# Design review: a nanobody against a phasin domain-containing protein

The target is a phasin domain-containing protein from Betaproteobacteria, and the binder is a nanobody. Both chains are numbered sequentially from their first residue.

Target sequence: MSGWIGNSQAPEAVAEEATLSRFLEVGLQPVEARVAALERHGTDWLHTLIEEICEVEPPDAPNPAELAAWWGDLRANYTQWNQHLMQATLTLHEERQAEPISRFIGECPWRPLVDVARDVRAEVADAR

Starting binder, the first reference: QVQLVESGGGLVQAGGSLRLSCAASGFTLSIQNVWWYRQAPGKEREWVAAIDPYLGRTWYADSVKGRFTISRDNAKNTVYLQMNSLKPEDTAVYYCNVLRLSSSSSERSYWGQGTQVTVSA

Co-folded model of the target and the binder:
């Protein structure tokens, strides 16, 4: 089955995707909803959500409003890096230029995006 | 079980329109970039359109810009490709592709089986 048919999902892939989805979806909500989530779950909860996917430390001893703002900034950072991934991928497809995606891999702090970038670069190199 | 299923292809006269669907099952498209590709017989697969899930940004190959529109309906877990002003050179099998956010490379890239679009002169 050479990649045209889906396979059974590994349990860790399902958990990782759900964690990232929660970070992104709640992070899109108004700041009041983010504050409510942090008050309900505790401030360590957000750090736990992101520590395996991004090399970043939360603000030192923040109140919930400060952490909610930082969460929004962090989500915006993720979405901008996703746009960089899309542009680097297009440059690779359209112009056969790997420098932008290689630079992306070296600079992006988001492991899920870097993993995708590495696969994209390898796939096009093999198809050459 | 993870699947992508394209549908909506068919035979249409030049100048006509079709809407393709890419429906996902076994995972959600709400945080995934989605890409449309096409492949005509005897030709290399080529990129057509892409959409991000976060900023609503869309990208199009020059050959389809202004004629094709990609969109997303998260409630239906589906991405669409609206194709207007179709030309015979748009004839191809159309595929959607998702690169899932997974730590395992064997579980990252998913393709549908494709849907045939045939545009007659």
């Amino acid at each position: 089955m050479s990649g045209w048919i889906g396979n059974s999902q590994a349990p860790e892939a399902v958990a990782e995707e759900a964690t990232l989805s929660r970070f992104l979806e709640v992070g899109l909500q108004p700041v009041e909803a983010r504050v409510a989530a942090l008050e309900r779950h505790g401030t360590d909860w957000l750090h736990t959500l992101i520590e395996e996917i991004c090399e970043v430390e939360p603000p030192d001893a923040p109140n919930p409003a400060e952490l909610a703002a930082w969460w929004g900034d962090l989500r915006a950072n993720y979405t901008q890096w996703n746009q960089h991934l899309m542009q680097a991928t297009l440059t690779l497809h359209e112009e056969r230029q790997a420098e932008p995606i290689s630079r992306f891999i070296g600079e992006c702090p988001w492991r899920p995006l870097v993993d995708v970038a590495r696969d994209v670069r390898a796939e096009v190199a093999d198809a050459r | 079980q993870v699947q992508l299923v394209e549908s909506g292809g068919g035979l249409v006269q030049a100048g006509g329109s079709l809407r393709l669907s890419c429906a996902a099952s076994g995972f959600t498209l709400s945080i995934q970039n989605v890409w449309w590709y096409r492949q005509a017989p005897g030709k290399e697969r080529e990129w057509v359109a892409a959409i991000d899930p976060y900023l609503g940004r869309t990208w199009y190959a020059d050959s389809v810009k202004g004629r094709f529109t990609i969109s997303r309906d998260n409630a239906k877990n589906t991405v669409y490709l609206q194709m207007n002003s179709l030309k015979p050179e748009d004839t191809a099998v159309y595929y959607c592709n998702v690169l899932r956010l997974s730590s395992s490379s064997s579980e990252r890239s998913y393709w549908g089986q494709g849907t045939q679009v045939t545009v007659s002169a």

The structures and the verdicts on binding below are all computed; none of them has been measured.

## 1. Ser103 to Asp

The binder is changed by Ser103 to Asp. What follows for binding is a predicted impairment, so the reference is kept. Ser103 sits in CDR3, where its backbone hydrogen-bonds to target Glu16. Asp103 only comes near target Ala15 and Glu16, without a steady contact. Nearby, binder Arg108 loses its contacts with target Asp115 and Val116. A likely reason is charge: the substitution brings a negative side chain towards a negative target residue.

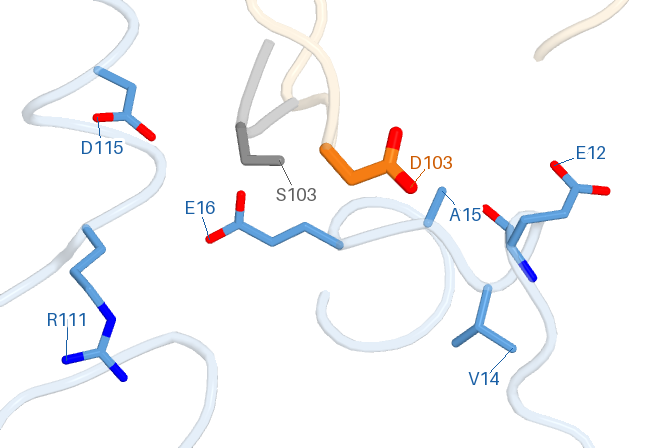
Ser103 to Asp, with the old side chain in gray, the new one in orange and target residues, including Ala15 and Glu16, in blue. Each close-up shows one of several predicted models, with close polar atoms joined by dashes; the discussion ignores those that don't recur across predictions.

## 2. Leu55 to Gly

With Leu55 to Gly in place, binding is predicted to stay level, and the reference does not change. Leu55, in CDR2, rests against target Gln83; Gly55 has no side chain and makes no steady contact. Some CDR3 contacts also disappear, among them Leu101 with target Leu20, while binder Tyr54 gains one with target Arg75. The level result suggests that a greasy side chain against polar Gln83 contributes little here.

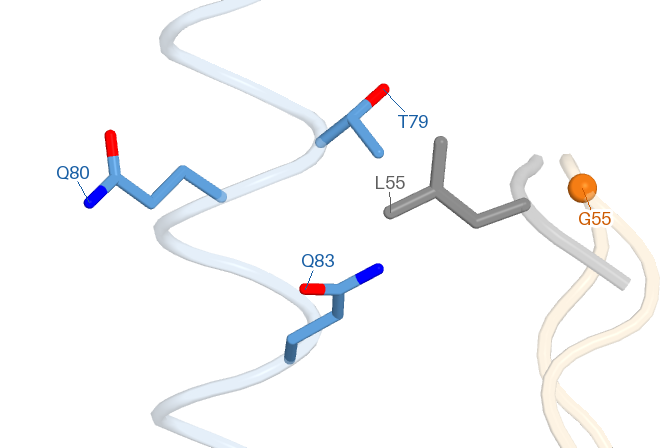
Close-up of Leu55 to Gly beside target Thr79, Gln80 and Gln83.

## 3. Tyr54 to Asp

It seems that Tyr54 to Asp, when placed in the reference, is favorable to predicted binding, and the variant becomes the new reference. Tyr54, in CDR2, lies against target Leu24, Tyr78, Thr79 and Asn82. Asp54 gives up much of that surface but forms a salt bridge with target Arg75 and a hydrogen bond to Asn82, and still touches Thr79. The gain probably reflects the pairing of opposite charges, which Tyr cannot offer. It comes despite losses elsewhere, including the hydrogen bond from binder Gln32 to target Glu17.

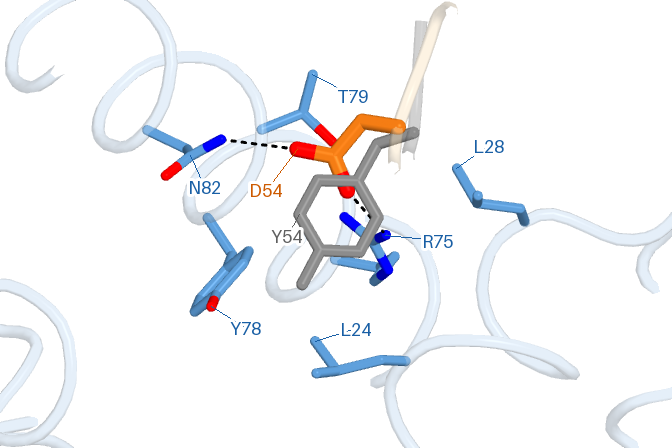
Close-up of Tyr54 to Asp with target Arg75, Thr79, Asn82 and their neighbors.

## 4. Arg57 to Lys and Leu99 to Tyr

Here is the call for Arg57 to Lys together with Leu99 to Tyr: predicted binding is up, and the pair is carried forward. In CDR2, Arg57 lies along target Gln83, whereas Lys57 only comes close to it. In CDR3, Leu99 touches only target Val116; Tyr99 reaches Val116, Asp119, Val120 and Glu123, with a hydrogen bond to Glu123. The larger, partly polar Tyr may account for the gain, since it suits a mixed surface, but the two substitutions are not tested apart.

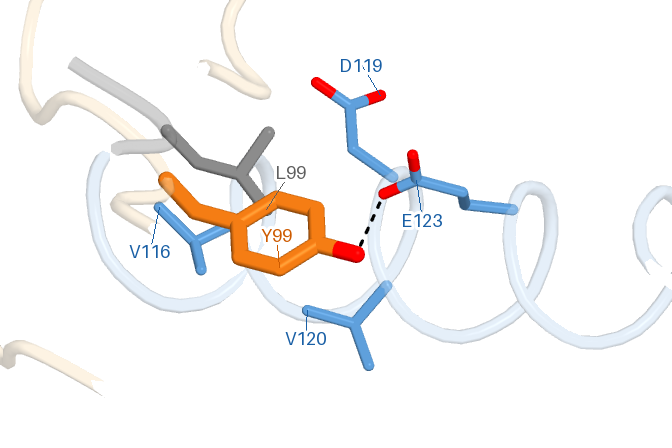
Close-up of Leu99 to Tyr with target Val116, Asp119, Val120 and Glu123.

## 5. Asp54 to Tyr

The binder is changed by Asp54 to Tyr, which restores the starting residue in the improved reference. What follows for binding is a predicted impairment, so Asp54 stays. Tyr54 regains contacts with target Leu24 and Tyr78 and keeps Thr79 and Asn82 as neighbors, but the salt bridge with Arg75 and the hydrogen bond to Asn82 are gone. Binder Ser30 also loses its hydrogen bond to target Glu25. As before, the charge pairing appears to be worth more than the aromatic surface.

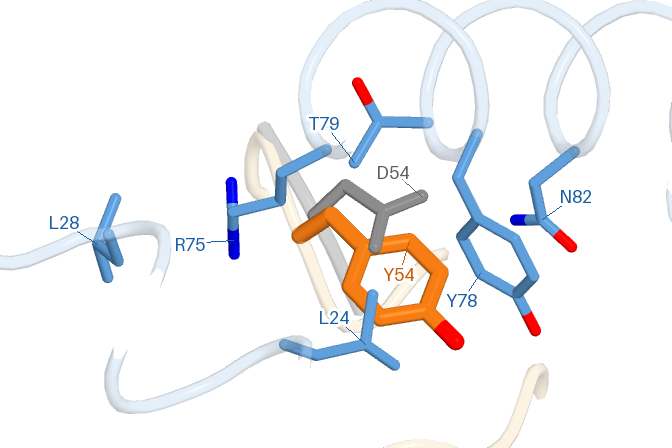
Close-up of Asp54 to Tyr with target Leu24, Arg75, Tyr78, Thr79 and Asn82 among the residues drawn.

## 6. Gln32 to Asn and Ser109 to Asn

With Gln32 to Asn and Ser109 to Asn in place, binding is predicted to rise, and both are carried forward. The direct contacts do not explain it. Residue 32, in CDR1, has no steady target contact before or after. In CDR3, Ser109 hydrogen-bonds to target Glu123, while Asn109 merely sits near it. The gains lie elsewhere: binder Trp35 now touches target His93, and binder Trp47 hydrogen-bonds to Glu94. Which substitution matters is unresolved.

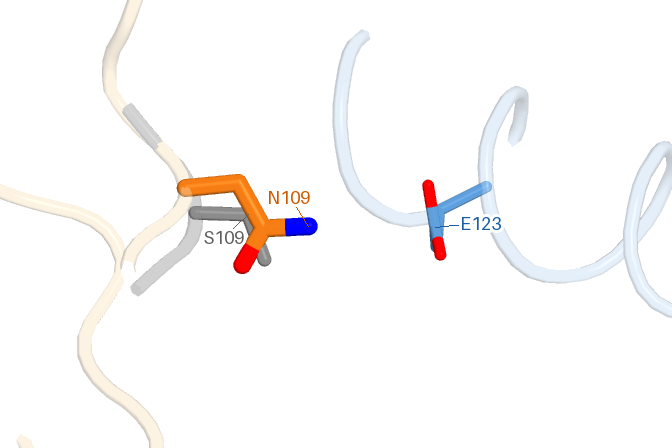
Close-up of Ser109 to Asn near target Glu123.

## 7. Trp35 to Met

It seems that Trp35 to Met, when placed in the reference, is unfavorable to predicted binding; the reference stands. Trp35, in CDR1, covers target Met86, Thr89, Leu90 and His93. Met35 keeps only Met86, and the hydrogen bond from binder Trp47 to target Glu94 is lost. New contacts from binder Lys57 to Gln83 and from Ser103 to Glu16 do not make up for this. The probable cause is the loss of a broad aromatic surface.

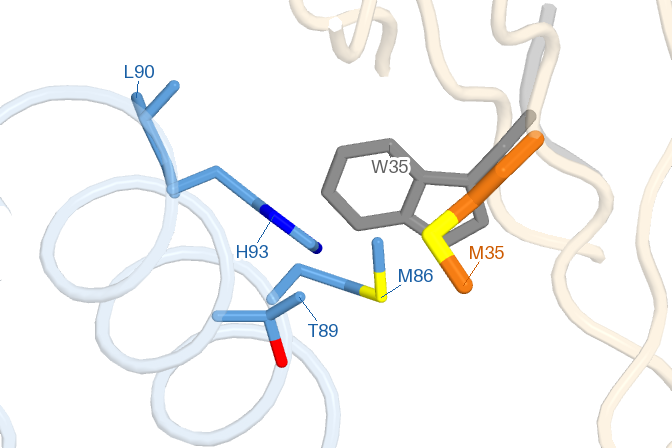
Close-up of Trp35 to Met with target Met86, Thr89, Leu90 and His93.

## 8. Trp35 to Tyr and Lys57 to Leu

Here is the call for Trp35 to Tyr together with Lys57 to Leu: predicted binding is down, and neither is kept. Tyr35 still meets target Met86 and Thr89 but no longer Leu90 or His93, and the bond between binder Trp47 and target Glu94 goes again. Leu57, in CDR2, does gain a contact with target Gln83. The smaller ring at position 35 may be the problem, though the pairing leaves the share of each substitution open.

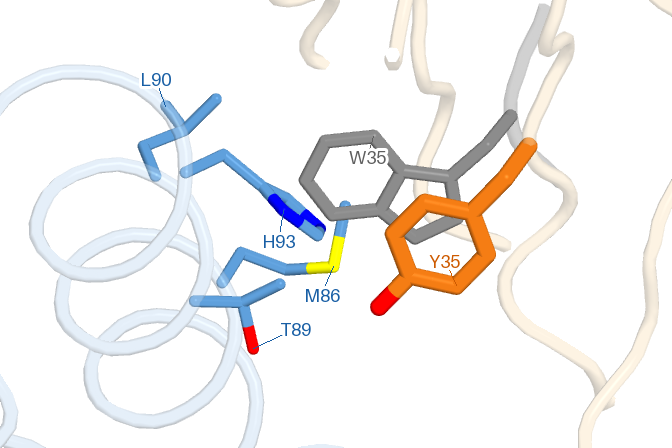
Close-up of Trp35 to Tyr with target Met86, Thr89, Leu90 and His93.

## 9. Asp52 to Glu

The binder is changed by Asp52 to Glu. What follows for binding is no predicted net effect, and the reference keeps Asp52. This CDR2 residue lies near target Asn82 and Gln83 without a firm contact, and the longer Glu52 does the same. Binder Asp54 loses its hydrogen bond to Asn82, while the backbone of binder Ser103 gains one to target Arg111. The charge is unchanged, which fits the flat result.

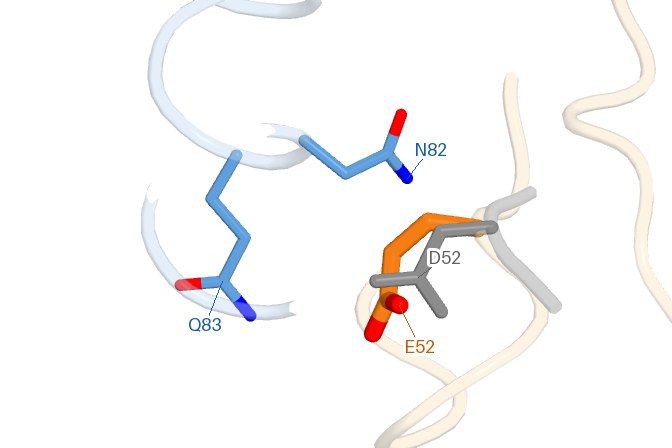
Close-up of Asp52 to Glu near target Asn82 and Gln83.

## 10. Gly26 to Ser and Asn33 to Ile

With Gly26 to Ser and Asn33 to Ile in place, binding is predicted to fall sharply, and the reference is retained. Both residues are in CDR1. The backbone of Gly26 hydrogen-bonds to target Gln9; Ser26 loses that bond and sits loosely near Glu17. Asn33 hydrogen-bonds to target Asn82 and rests on Met86; Ile33 keeps only Met86. An unmet polar partner at Asn82 is a plausible reason, but the two substitutions arrive together.

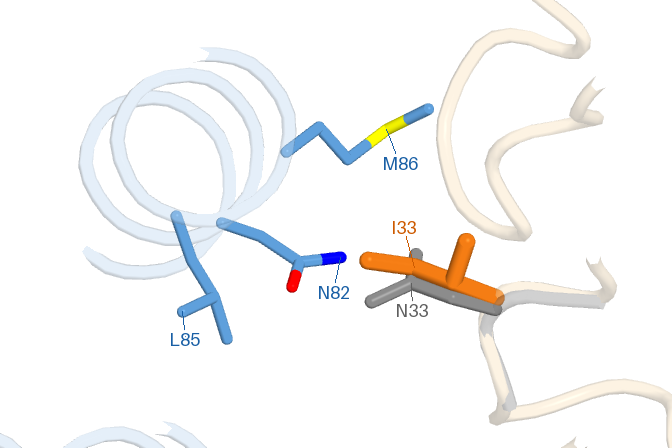
Close-up of Asn33 to Ile with target Asn82, Leu85 and Met86.

## 11. Asn33 to Leu and Leu101 to Ile

It seems that Asn33 to Leu with Leu101 to Ile, when placed in the reference, is strongly unfavorable to predicted binding, so neither is adopted. Leu33 again keeps Met86 and loses the hydrogen bond to Asn82. In CDR3, Leu101 rests on target Pro112, while Ile101 hovers near several residues without settling on any. New contacts, including a hydrogen bond from binder Asp54 to target Thr79, do not rescue the variant. Loss of polarity at position 33 may contribute, but the blame cannot be divided.

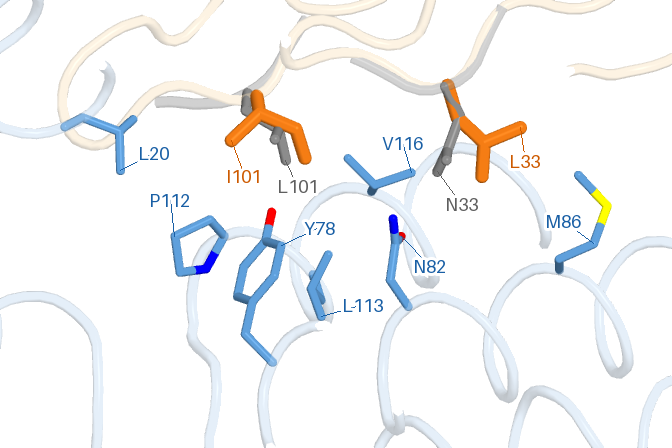
Close-up of Asn33 to Leu and Leu101 to Ile with target Asn82, Met86, Pro112 and surrounding residues.

## 12. Ile31 to Leu

Here is the call for Ile31 to Leu: predicted binding is sharply down, and Ile31 remains. This CDR1 residue nestles among target Leu20, Ser21, Leu24 and Glu25. Leu31 holds only Ser21 and Glu25. Hydrogen bonds from binder Ser30 to Glu25 and from Trp47 to Glu94 also vanish, as does the contact between Trp35 and His93. Ile and Leu are alike in size and greasiness, so the difference probably lies in side-chain shape; the contacts alone do not fully explain so large a drop.

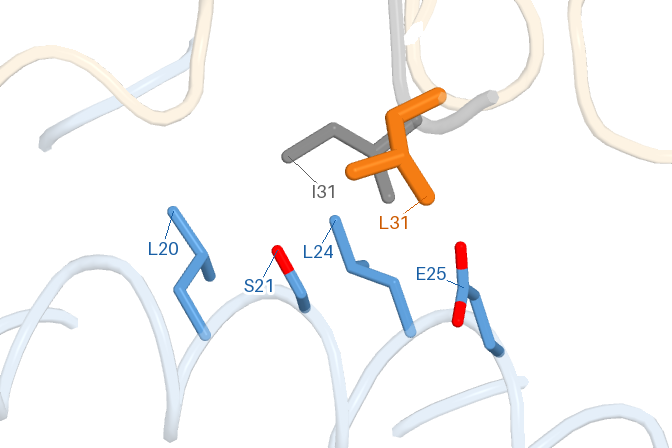
Close-up of Ile31 to Leu with target Leu20, Ser21, Leu24 and Glu25.

## 13. Asn33 to Ala and Ser102 to Ala

The binder is changed by Asn33 to Ala and Ser102 to Ala. What follows for binding is a predicted impairment, and the reference is unchanged. Ala33 still touches target Met86 but cannot hydrogen-bond to Asn82 through its side chain. In CDR3, Ser102 rests on target Leu20, a contact Ala102 does not keep. Binder Trp35 and Trp47 also lose their contacts with His93 and Glu94. The missing polar group at position 33 is a reasonable suspect, not an isolated cause.

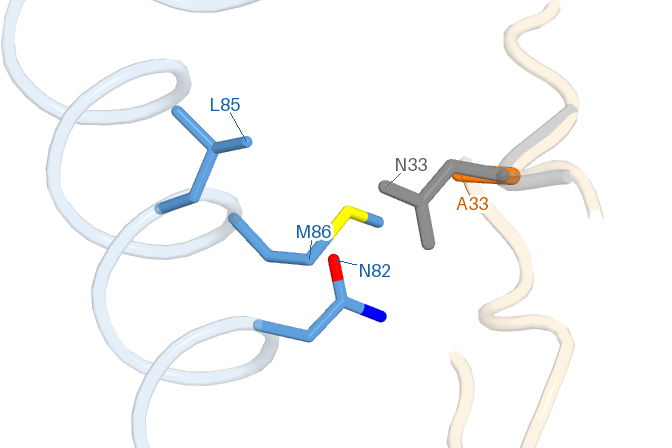
Close-up of Asn33 to Ala with target Asn82, Leu85 and Met86.

## 14. Asp54 to Leu

With Asp54 to Leu in place, binding is predicted to fall, and Asp54 is kept. Leu54 turns to target Leu24, a greasy partner, but gives up the salt bridge with Arg75, the hydrogen bond to Asn82 and the contact with Thr79. A new hydrogen bond from binder Ser103 to target Glu16 does not compensate. The simplest reading is that an uncharged side chain leaves Arg75 without its partner.

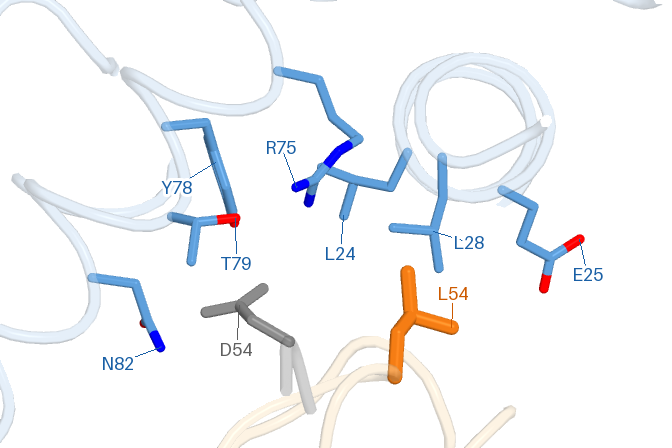
Close-up of Asp54 to Leu with target Leu24, Arg75, Thr79 and Asn82 among the residues drawn.

## 15. Gly26 to His

It seems that Gly26 to His, when placed in the reference, is inconsequential for predicted binding, and Gly26 stays. The backbone hydrogen bond to target Gln9 is lost, and His26 finds no steady contact of its own. Binder Ser103 gains a hydrogen bond to target Glu16, which may offset the loss. Position 26 therefore seems to tolerate at least this large side chain.

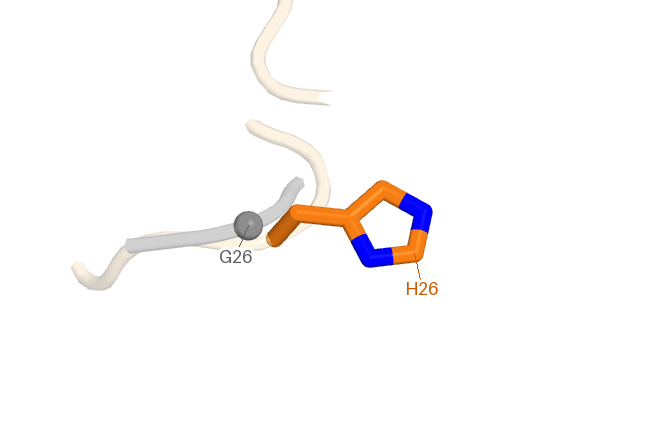
Close-up of Gly26 to His, with no target residue close enough to be drawn.

## 16. Trp35 to Phe and Asp54 to Leu

Here is the call for Trp35 to Phe together with Asp54 to Leu: predicted binding is down, and the reference holds. Phe35 keeps target Met86, Thr89 and Leu90 but loses His93. Leu54 touches Leu24 and Leu28 in place of the polar contacts with Arg75 and Asn82. The lost charge pairing is a likely contributor, since Asp54 to Leu alone is also predicted to weaken binding; the effect of Phe35 remains unclear.

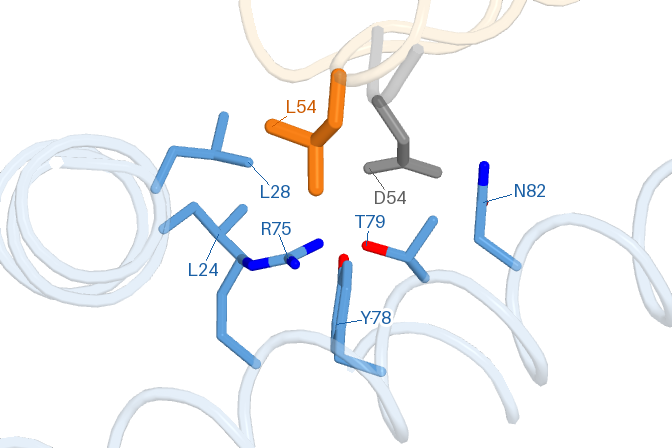
Close-up of Asp54 to Leu with target Leu24, Leu28, Arg75 and Asn82 among the residues drawn.

## The design that stands

The best design is the variant from section 6, carrying Asn32, Asp54, Lys57, Tyr99 and Asn109. It is predicted to bind far better than the starting binder.

Final binder: QVQLVESGGGLVQAGGSLRLSCAASGFTLSINNVWWYRQAPGKEREWVAAIDPDLGKTWYADSVKGRFTISRDNAKNTVYLQMNSLKPEDTAVYYCNVYRLSSSSSERNYWGQGTQVTVSA

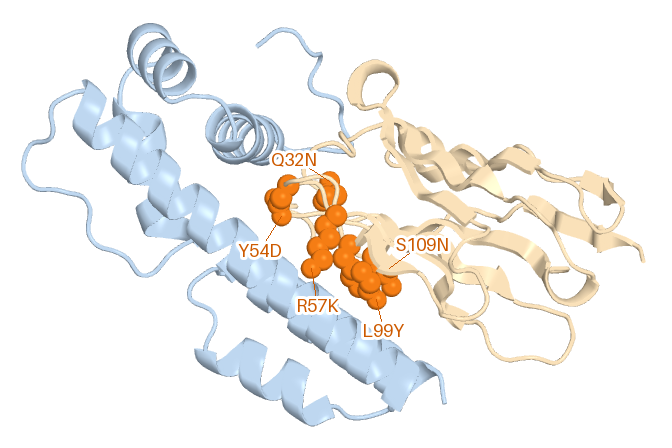
The whole final complex, with the target in pale blue, the binder in pale orange and the side chains that differ from the start as orange spheres.

## What this target wants from a binder

The predictions favor a negative side chain at binder position 54, facing target Arg75 and Asn82. Asp does better there than Tyr in both directions of exchange, and Leu also falls short. At position 35 they favor Trp, whose broad aromatic face covers Met86, Thr89, Leu90 and His93. Met alone is worse; Tyr and Phe appear only in losing pairs, so their own cost is less certain.

Position 31 favors Ile against Leu20 and Leu24, and even Leu is predicted to be costly. Position 33 favors Asn, which can bond to Asn82 while resting on Met86. Ile, Leu and Ala all lose that bond, though each was tested alongside another substitution. At position 99, a large aromatic with a polar group looks well suited to the patch from Val116 to Glu123, with the same caution about pairing.

What to avoid is added negative charge at position 103, near Glu16, and greasy replacements where Asn82 or Arg75 needs a polar or charged partner. Positions 26, 52 and 55 look more forgiving: His, Glu and Gly respectively leave predicted binding about level.